Designing a minibinder against holo-[acyl-carrier-protein] synthase

The target is holo-[acyl-carrier-protein] synthase from Rhodococcus sp. ABRD24.

Target sequence: MMSYMIGIGIDLVEVQGLKKALERTPILGPRLFGPSELDRSVESLAGCFAAKEALAKALGGGDLPWGDVEVIPLASGQPTLHLTGKVAARAHVLGVSKPHLTITHDGGFAAAIVLLEGERRGWR

Starting binder sequence: DDDDDDDDEEFAKSFFRIVDRAIAQLEWLLKFIPFDEETADIEERAQQRLEVLKERLEAIRERDLDRDEHREYLRQLFRLMDRFVRLLQQAFD

Predicted complex (target, then binder):
């Protein structure tokens, strides 16, 4: 049950495409992912990246300081978003109280949907 | 040959699993969003777009496609899904 919706984003990442990008550009991994995320499989990293891209779209677009976003699994395996720094500040200004995240992996792809719940009605 | 056919078939199964899951999530979003009188036209347009997506998926399901064709359709369908989500975003702006 949500009182209000602030934003929604969806993204699709091809695992092999991400793998090649990470191999070609050694600084890309640390730029996109935090230390705890970097230990994961490339399939899981694709899910994390899709989640971060979906979050950016849900926040209204534009680049995010990716170090301010971390995808953290709960004990159940459910992925969650942990926001800090400038990303947390932007979410706060928009009135976000709870981000929702879904990630799916299959067939060499990862897809993510982000829904940002808040208590403030939109401008329209 | 047989090995190539098996790879294409496995990719097709993965393609449909990912797209079916994404469409189910979009259907969930439509039920979850509290549309009102000001956003009723957005809800109607979004439902129509979702129906078009489902029709395209069924048309793809009936074709004998190779791996590259499925990969290209996957990208196309997700571009349409992104446009669907952007339409829904207007209900919040």
């Amino acid at each position: 049950m949500m009182s209000y919706m602030i934003g929604i984003g969806i993204d699709l990442v091809e695992v092999q495409g991400l793998k090649k990008a990470l191999e070609r550009t050694p600084i890309l991994g640390p730029r996109l992912f935090g230390p705890s995320e970097l230990d994961r499989s490339v399939e899981s990293l694709a899910g994390c990246f899709a989640a971060k891209e979906a979050l950016a779209k849900a926040l209204g677009g534009g680049d995010l300081p990716w170090g301010d976003v971390e995808v953290i699994p709960l004990a159940s395996g459910q992925p969650t978003l942990h926001l800090t720094g400038k990303v947390a500040a932007r979410a706060h200004v928009l009135g976000v109280s709870k981000p929702h995240l879904t990630i799916t992996h299959d067939g060499g792809f990862a897809a993510a949907i982000v829904l940002l719940e808040g208590e403030r009605r939109g401008w329209r | 040959d047989d090995d190539d056919d098996d790879d294409d078939e496995e990719f097709a199964k993965s393609f449909f699993r990912i797209v079916d899951r994404a469409i189910a999530q979009l259907e969930w979003l439509l039920k979850f969003i509290p549309f009102d009188e000001e956003t009723a036209d957005i809800e109607e347009r979004a439902q129509q777009r979702l129906e078009v997506l489902k029709e395209r998926l069924e048309a793809i399901r009936e074709r004998d496609l190779d791996r590259d064709e499925h990969r290209e359709y996957l990208r196309q369908l997700f571009r349409l899904m992104d446009r669907f989500v952007r339409l829904l975003q207007q209900a919040f702006d």

All structures and outcomes here are computed predictions, not measurements, and real binding may differ.

1. What does Arg21Leu do in the binder's first helix, where the arginine rests against target Thr104? Result: Predicted binding is about the same, so the starting design stays. Leucine only grazes Thr104, suggesting that neither the fuller contact nor the positive charge matters much.

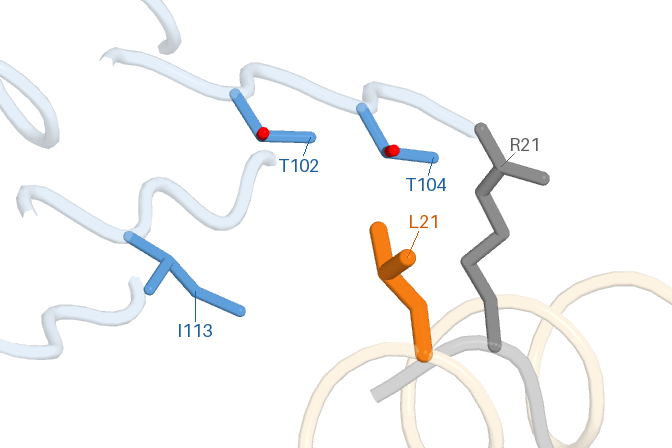
Arg21Leu near target Thr102, Thr104 and Ile113, with the old side chain gray, the new one orange and target residues blue. Here and below, any dashes link polar atoms that lie close in one sampled model; a bond that most other predictions lack is treated as absent in the text.

2. Binder Val85, in the third helix, lies against target Ile8; what happens with Val85Phe? Result: The mutation is predicted to impair binding and is dropped. No reliable bound arrangement emerges, perhaps because the ring is too large for the space valine occupies.

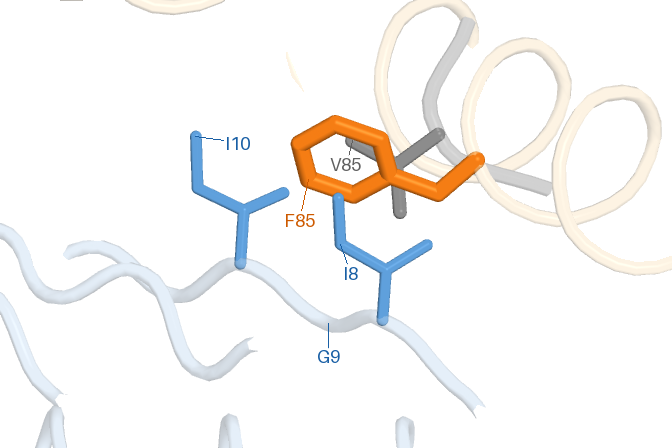
Val85Phe beside target Ile8, Gly9 and Ile10.

3. How does Leu26Arg fare, replacing a first-helix leucine that just brushes target Ile10? Result: The calculation disfavors this candidate, and it is set aside. The binder's placement becomes uncertain, and a charge may be poorly tolerated beside this nonpolar patch.

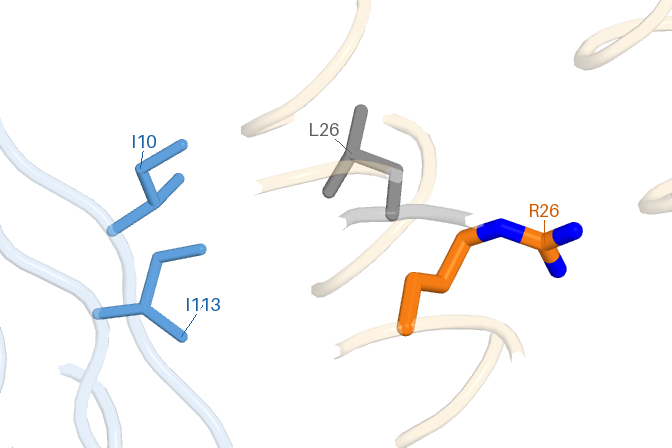
Leu26Arg near target Ile10 and Ile113.

4. What follows from Asp6Ala, early in the first helix, where the aspartate has no lasting contact with the target? Result: Predicted binding hardly changes, and Asp6 stays. Alanine makes no lasting contact either, as expected for a position outside the interface.

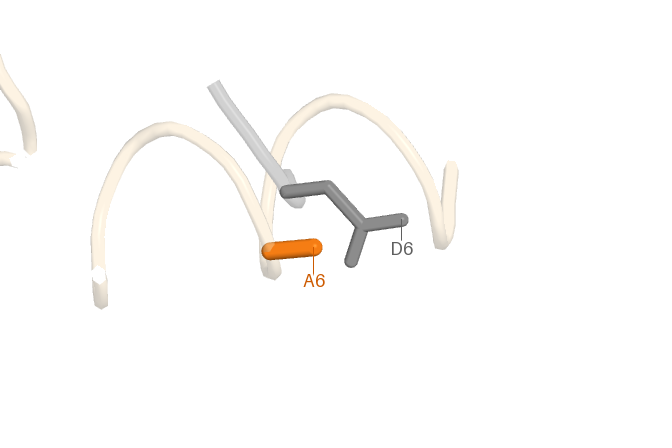
Asp6Ala, with no target residue close enough to draw.

5. First-helix Arg17 leans on target Asp106 and forms a salt bridge with it; what does Arg17Phe do? Result: There is no clear predicted gain or loss, so arginine remains. The ring lies against target Thr104 and Asp106, and this packing may offset the missing salt bridge.

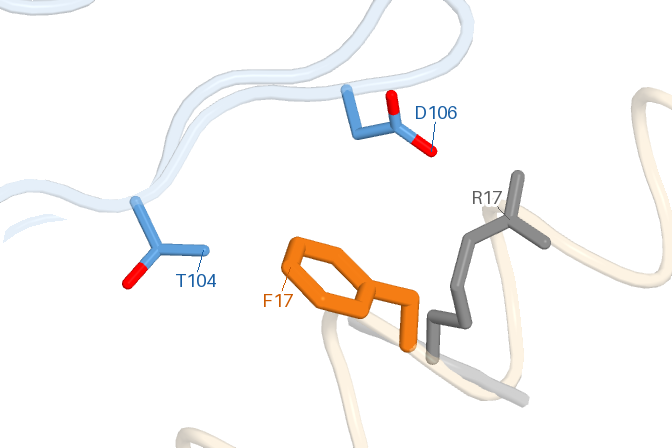
Arg17Phe with target Thr104 and Asp106.

6. What comes of Asp82Glu, which lengthens a third-helix side chain salt-bridged to target Lys57? Result: The calculation is roughly neutral, and Asp82 stays. Glutamate keeps the bridge and reaches target Ile10, while binder Phe32 gains contact with target Glu117. However, Glu82 also approaches target Asp11, whose like charge may cancel any benefit.

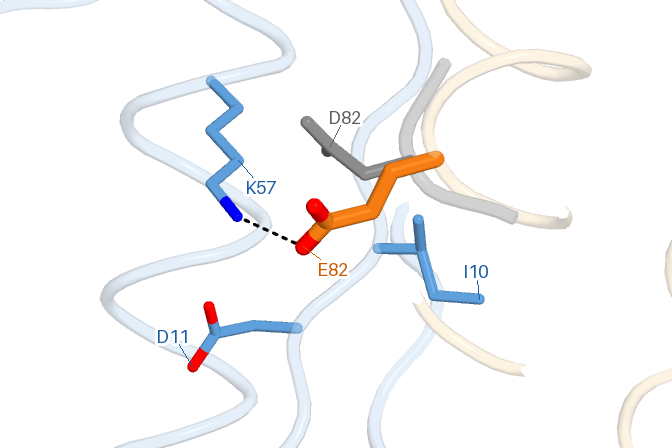
Asp82Glu among target Ile10, Asp11 and Lys57.

7. Binder Leu88, in the third helix, has no persistent target contact; what is the effect of Leu88Gly? Result: It is predicted to destabilize the complex greatly and is discarded. The binder cannot be placed reliably. Lost target contacts do not explain this, but glycine may loosen the helix or remove packing within the binder.

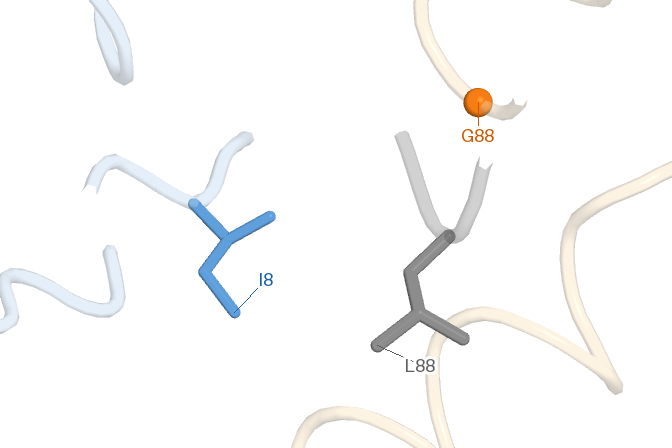
Leu88Gly near target Ile8.

8. How does Leu29Ile fare in the first helix, where leucine sits against target Ile8? Result: A large predicted gain makes this the best design so far. Isoleucine still meets Ile8, and binder Phe32 gains contact with target Glu117. That contact also appears with the neutral Asp82Glu, so it is an incomplete explanation. Branching nearer the backbone may simply fit this nonpolar site better.

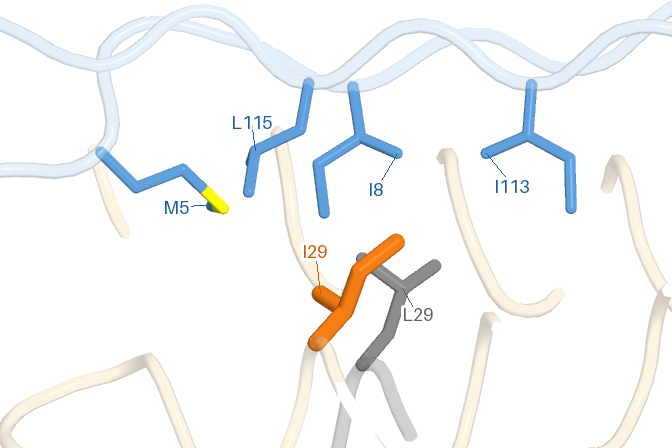
Leu29Ile among target Met5, Ile8, Ile113 and Leu115.

9. What happens when Arg17Lys, at the first-helix salt bridge to target Asp106, joins Leu88Phe, whose third-helix leucine now grazes target Met5 and Ile8? Result: The pair is predicted to diminish binding sharply, and neither is kept. Lysine preserves the bridge, phenylalanine presses on Met5 and Ile8, and binder Gln89 gains a hydrogen bond to the backbone of target Lys57. These contacts do not explain the loss, and neither mutation can be blamed alone.

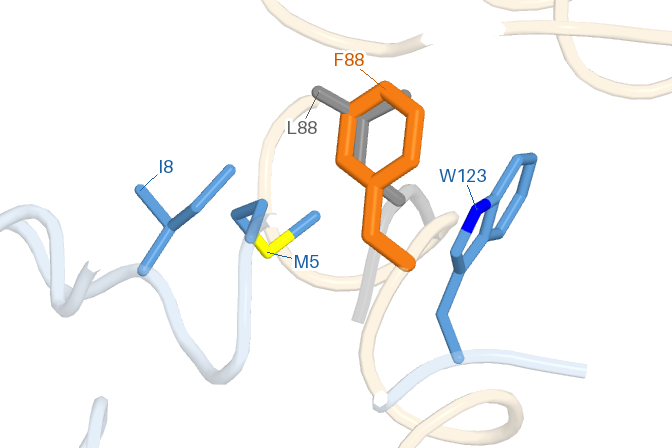
Leu88Phe with target Met5, Ile8 and Trp123.

10. Third-helix Gln89 hydrogen-bonds to the backbone of target Ile6 and Ile8 and rests on Gly7; what does Gln89Arg do? Result: It brings a predicted loss, so glutamine stays. Arginine lies against Ile8 and bonds to its backbone but gives up Ile6 and Gly7. Glutamine's amide can both donate and accept hydrogen bonds, which probably suits this strand better.

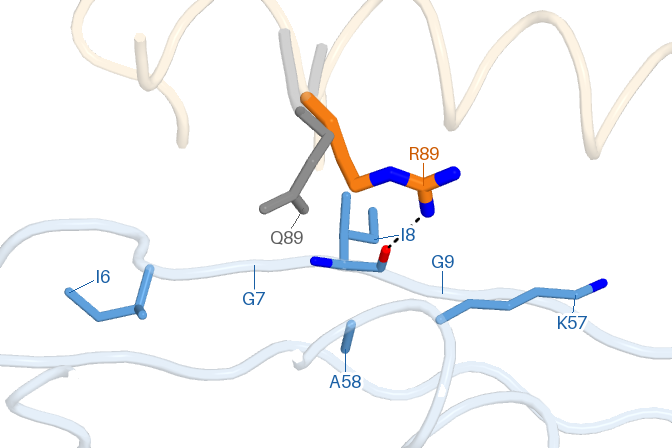
Gln89Arg beside target Ile6, Gly7, Ile8 and Lys57.

11. What is the effect of Ala22Val, at a first-helix alanine that only skims target Ile113? Result: The calculation strongly disfavors it, and alanine stays. Valine makes fuller contact with Ile113, but its extra bulk may crowd the interface, and it is less suited to a helix.

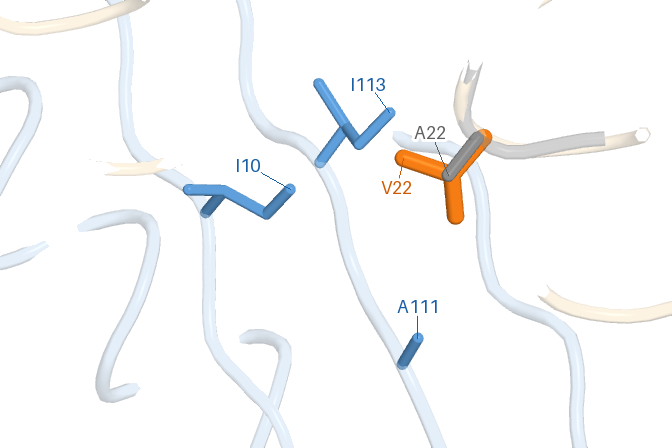
Ala22Val facing target Ile10, Ala111 and Ile113.

12. Binder Arg71, in the third helix, lies against target Phe109; how does Arg71Lys fare? Result: It is predicted to boost binding and joins Ile29 in the best design so far. Lysine keeps both the positive charge and the Phe109 contact, so the contacts leave the gain unexplained.

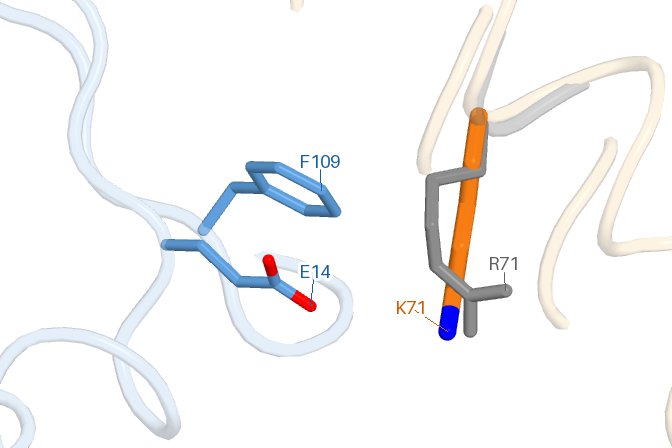
Arg71Lys with target Glu14 and Phe109.

13. With Lys71 in the binder, what does Ala22Val do at the alanine still skimming target Ile113? Result: It is predicted to impair binding and is again dropped. Valine lightly touches target Ile10, Ala111 and Ile113, and binder Phe92 gains contact with target Gly7 and Ile8. However, binder Gln25 loses its hydrogen bond to target Thr102, and binder Arg86 nears the like charge of target Lys57. The larger side chain may shift how the binder sits.

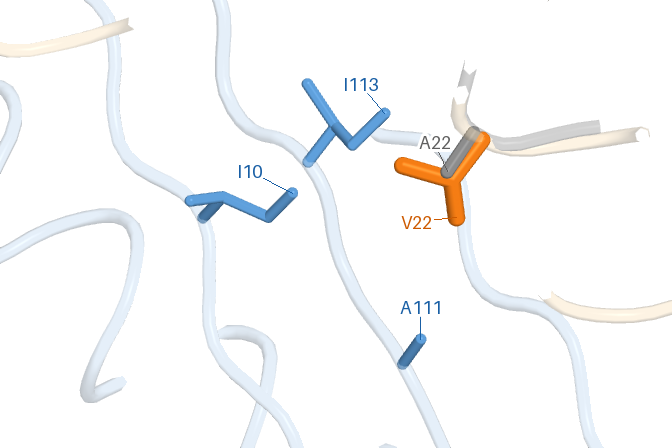
Ala22Val near target Ile10, Ala111 and Ile113.

14. What comes of pairing Ile29Leu, at the first-helix contact with target Ile8, with Met81Leu, at a third-helix contact with target Ile10? Result: The predicted loss is large, and both are rejected. Leu29 touches target Met5, Ile8 and Leu115, while Leu81 still meets Ile10. Undoing the earlier gain at position 29 is a likely cause despite the wider contact, though Met81Leu may contribute.

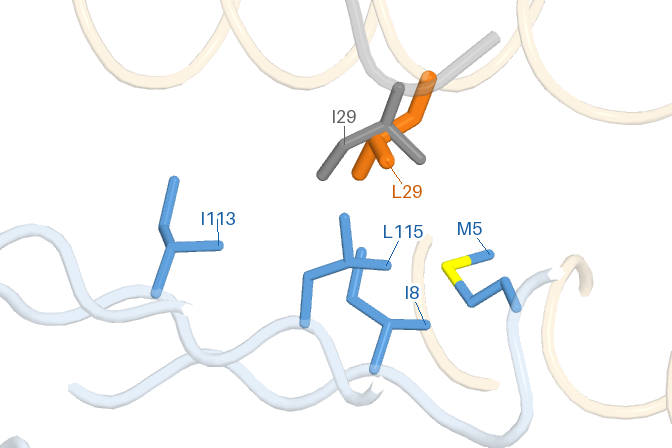
Ile29Leu among target Met5, Ile8, Ile113 and Leu115.

15. First-helix Ser14 touches and hydrogen-bonds to target Asp106, and binder Lys71 rests on target Phe109; how do Ser14Asn and Lys71Arg fare together? Result: They are predicted to destabilize the complex markedly and are not kept. Asparagine touches target Asp106 and Gly107 without the hydrogen bond, and arginine stays on Phe109. Both the missing bond and the return to arginine may play a part.

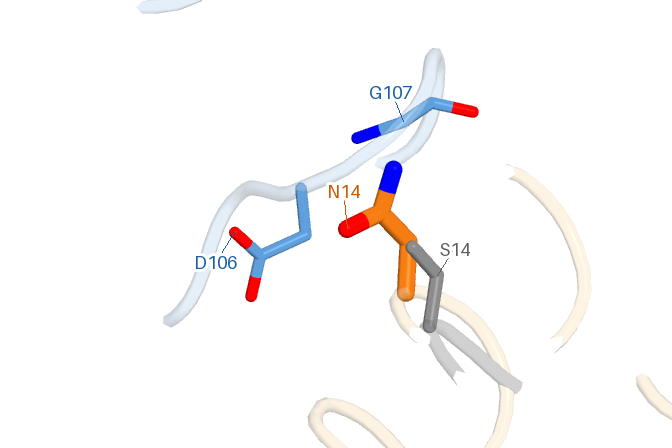
Ser14Asn beside target Asp106 and Gly107.

16. What do Lys71Glu and Leu74Tyr do in the third helix, where the lysine meets target Phe109 and the leucine meets target Leu12 and Phe109? Result: This candidate is predicted to diminish binding greatly and is discarded. Tyrosine keeps leucine's partners, but glutamate leaves Phe109 and sits near target Glu14. Binder Ile18 gains contact with Phe109, while binder Phe11 loses target Gly107 and binder Gln25 loses its bond to target Thr102. Repulsion between the glutamates is a plausible cause, although tyrosine's bulk could also matter.

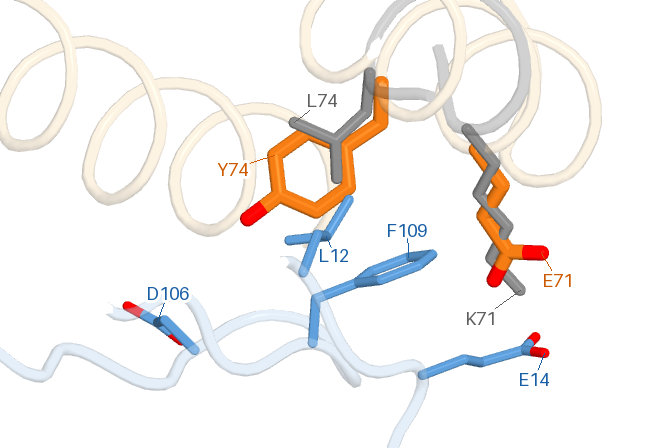
Leu74Tyr and Lys71Glu with target Leu12, Glu14, Asp106 and Phe109.

17. First-helix Phe32 lies against target Leu115 and Glu117, and third-helix Arg75 forms a salt bridge with target Glu14; what follows from Phe32Leu with Arg75Tyr? Result: The pair is predicted to improve binding, and both are kept. Leu32 touches target Met2, and their backbones share a hydrogen bond. Tyr75 settles on target Leu12 and Phe109, while binder Lys71 takes over the bridge to Glu14. New packing with the charge pairing preserved may explain the gain, but neither mutation is tested alone.

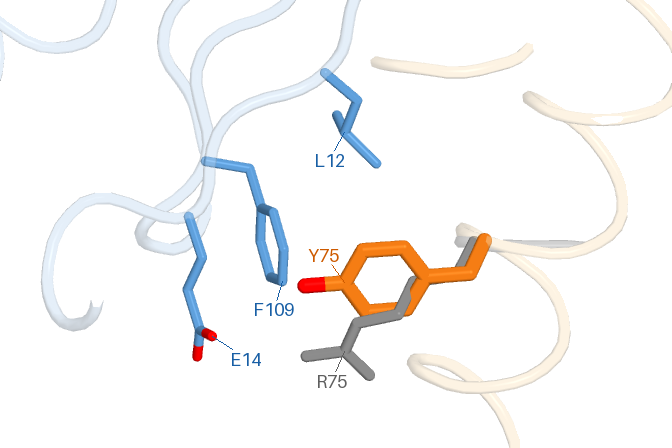
Arg75Tyr with target Leu12, Glu14 and Phe109.

The best design overall carries Leu29Ile, Phe32Leu, Arg71Lys and Arg75Tyr. It shows a large predicted gain over the start, and its interface is modelled with confidence.

Final binder sequence: DDDDDDDDEEFAKSFFRIVDRAIAQLEWILKLIPFDEETADIEERAQQRLEVLKERLEAIRERDLDRDEHKEYLYQLFRLMDRFVRLLQQAFD

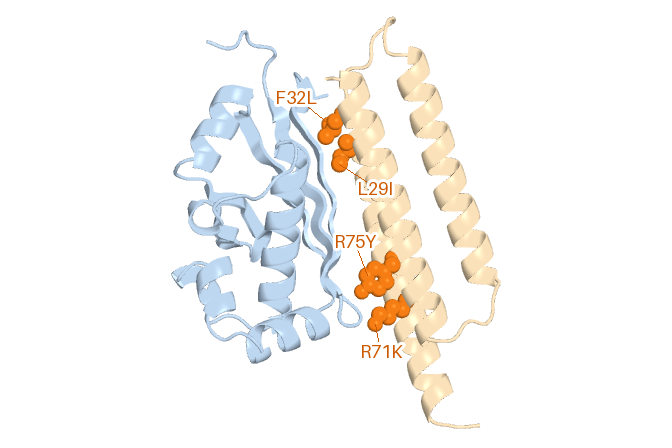
The final complex, with the target pale blue, the binder pale orange and side chains that differ from the start as orange spheres.

The predictions favor a binder that covers the target's nonpolar strand residues with closely fitted hydrophobic side chains. Binder Ile29, Met81 and Val85 together cover target Ile8, Ile10 and Leu115, with isoleucine much preferred to leucine at 29. Binder Phe11, Leu74, Tyr75 and Phe78 cover the patch around target Leu12 and Phe109. Binder Leu32, Ile33 and Phe92 engage the start of the target chain at Met2 and Met5.

Around this packing, the favored design supplies matched polar partners: Ser14 and Arg17 for target Asp106, Lys71 for target Glu14, an acidic residue at 82 for target Lys57, and Gln89 for the target's strand backbone. Binder positions 6, 17 and 21 tolerate the single mutations tried there.

The calculations argue against extra bulk at binder positions 22 and 85, arginine at 26 or 89, glycine at 88 and, less certainly, a negative charge near target Glu14. Fit appears to matter more than added contact, since several candidates touch more of the target yet are predicted to bind less well.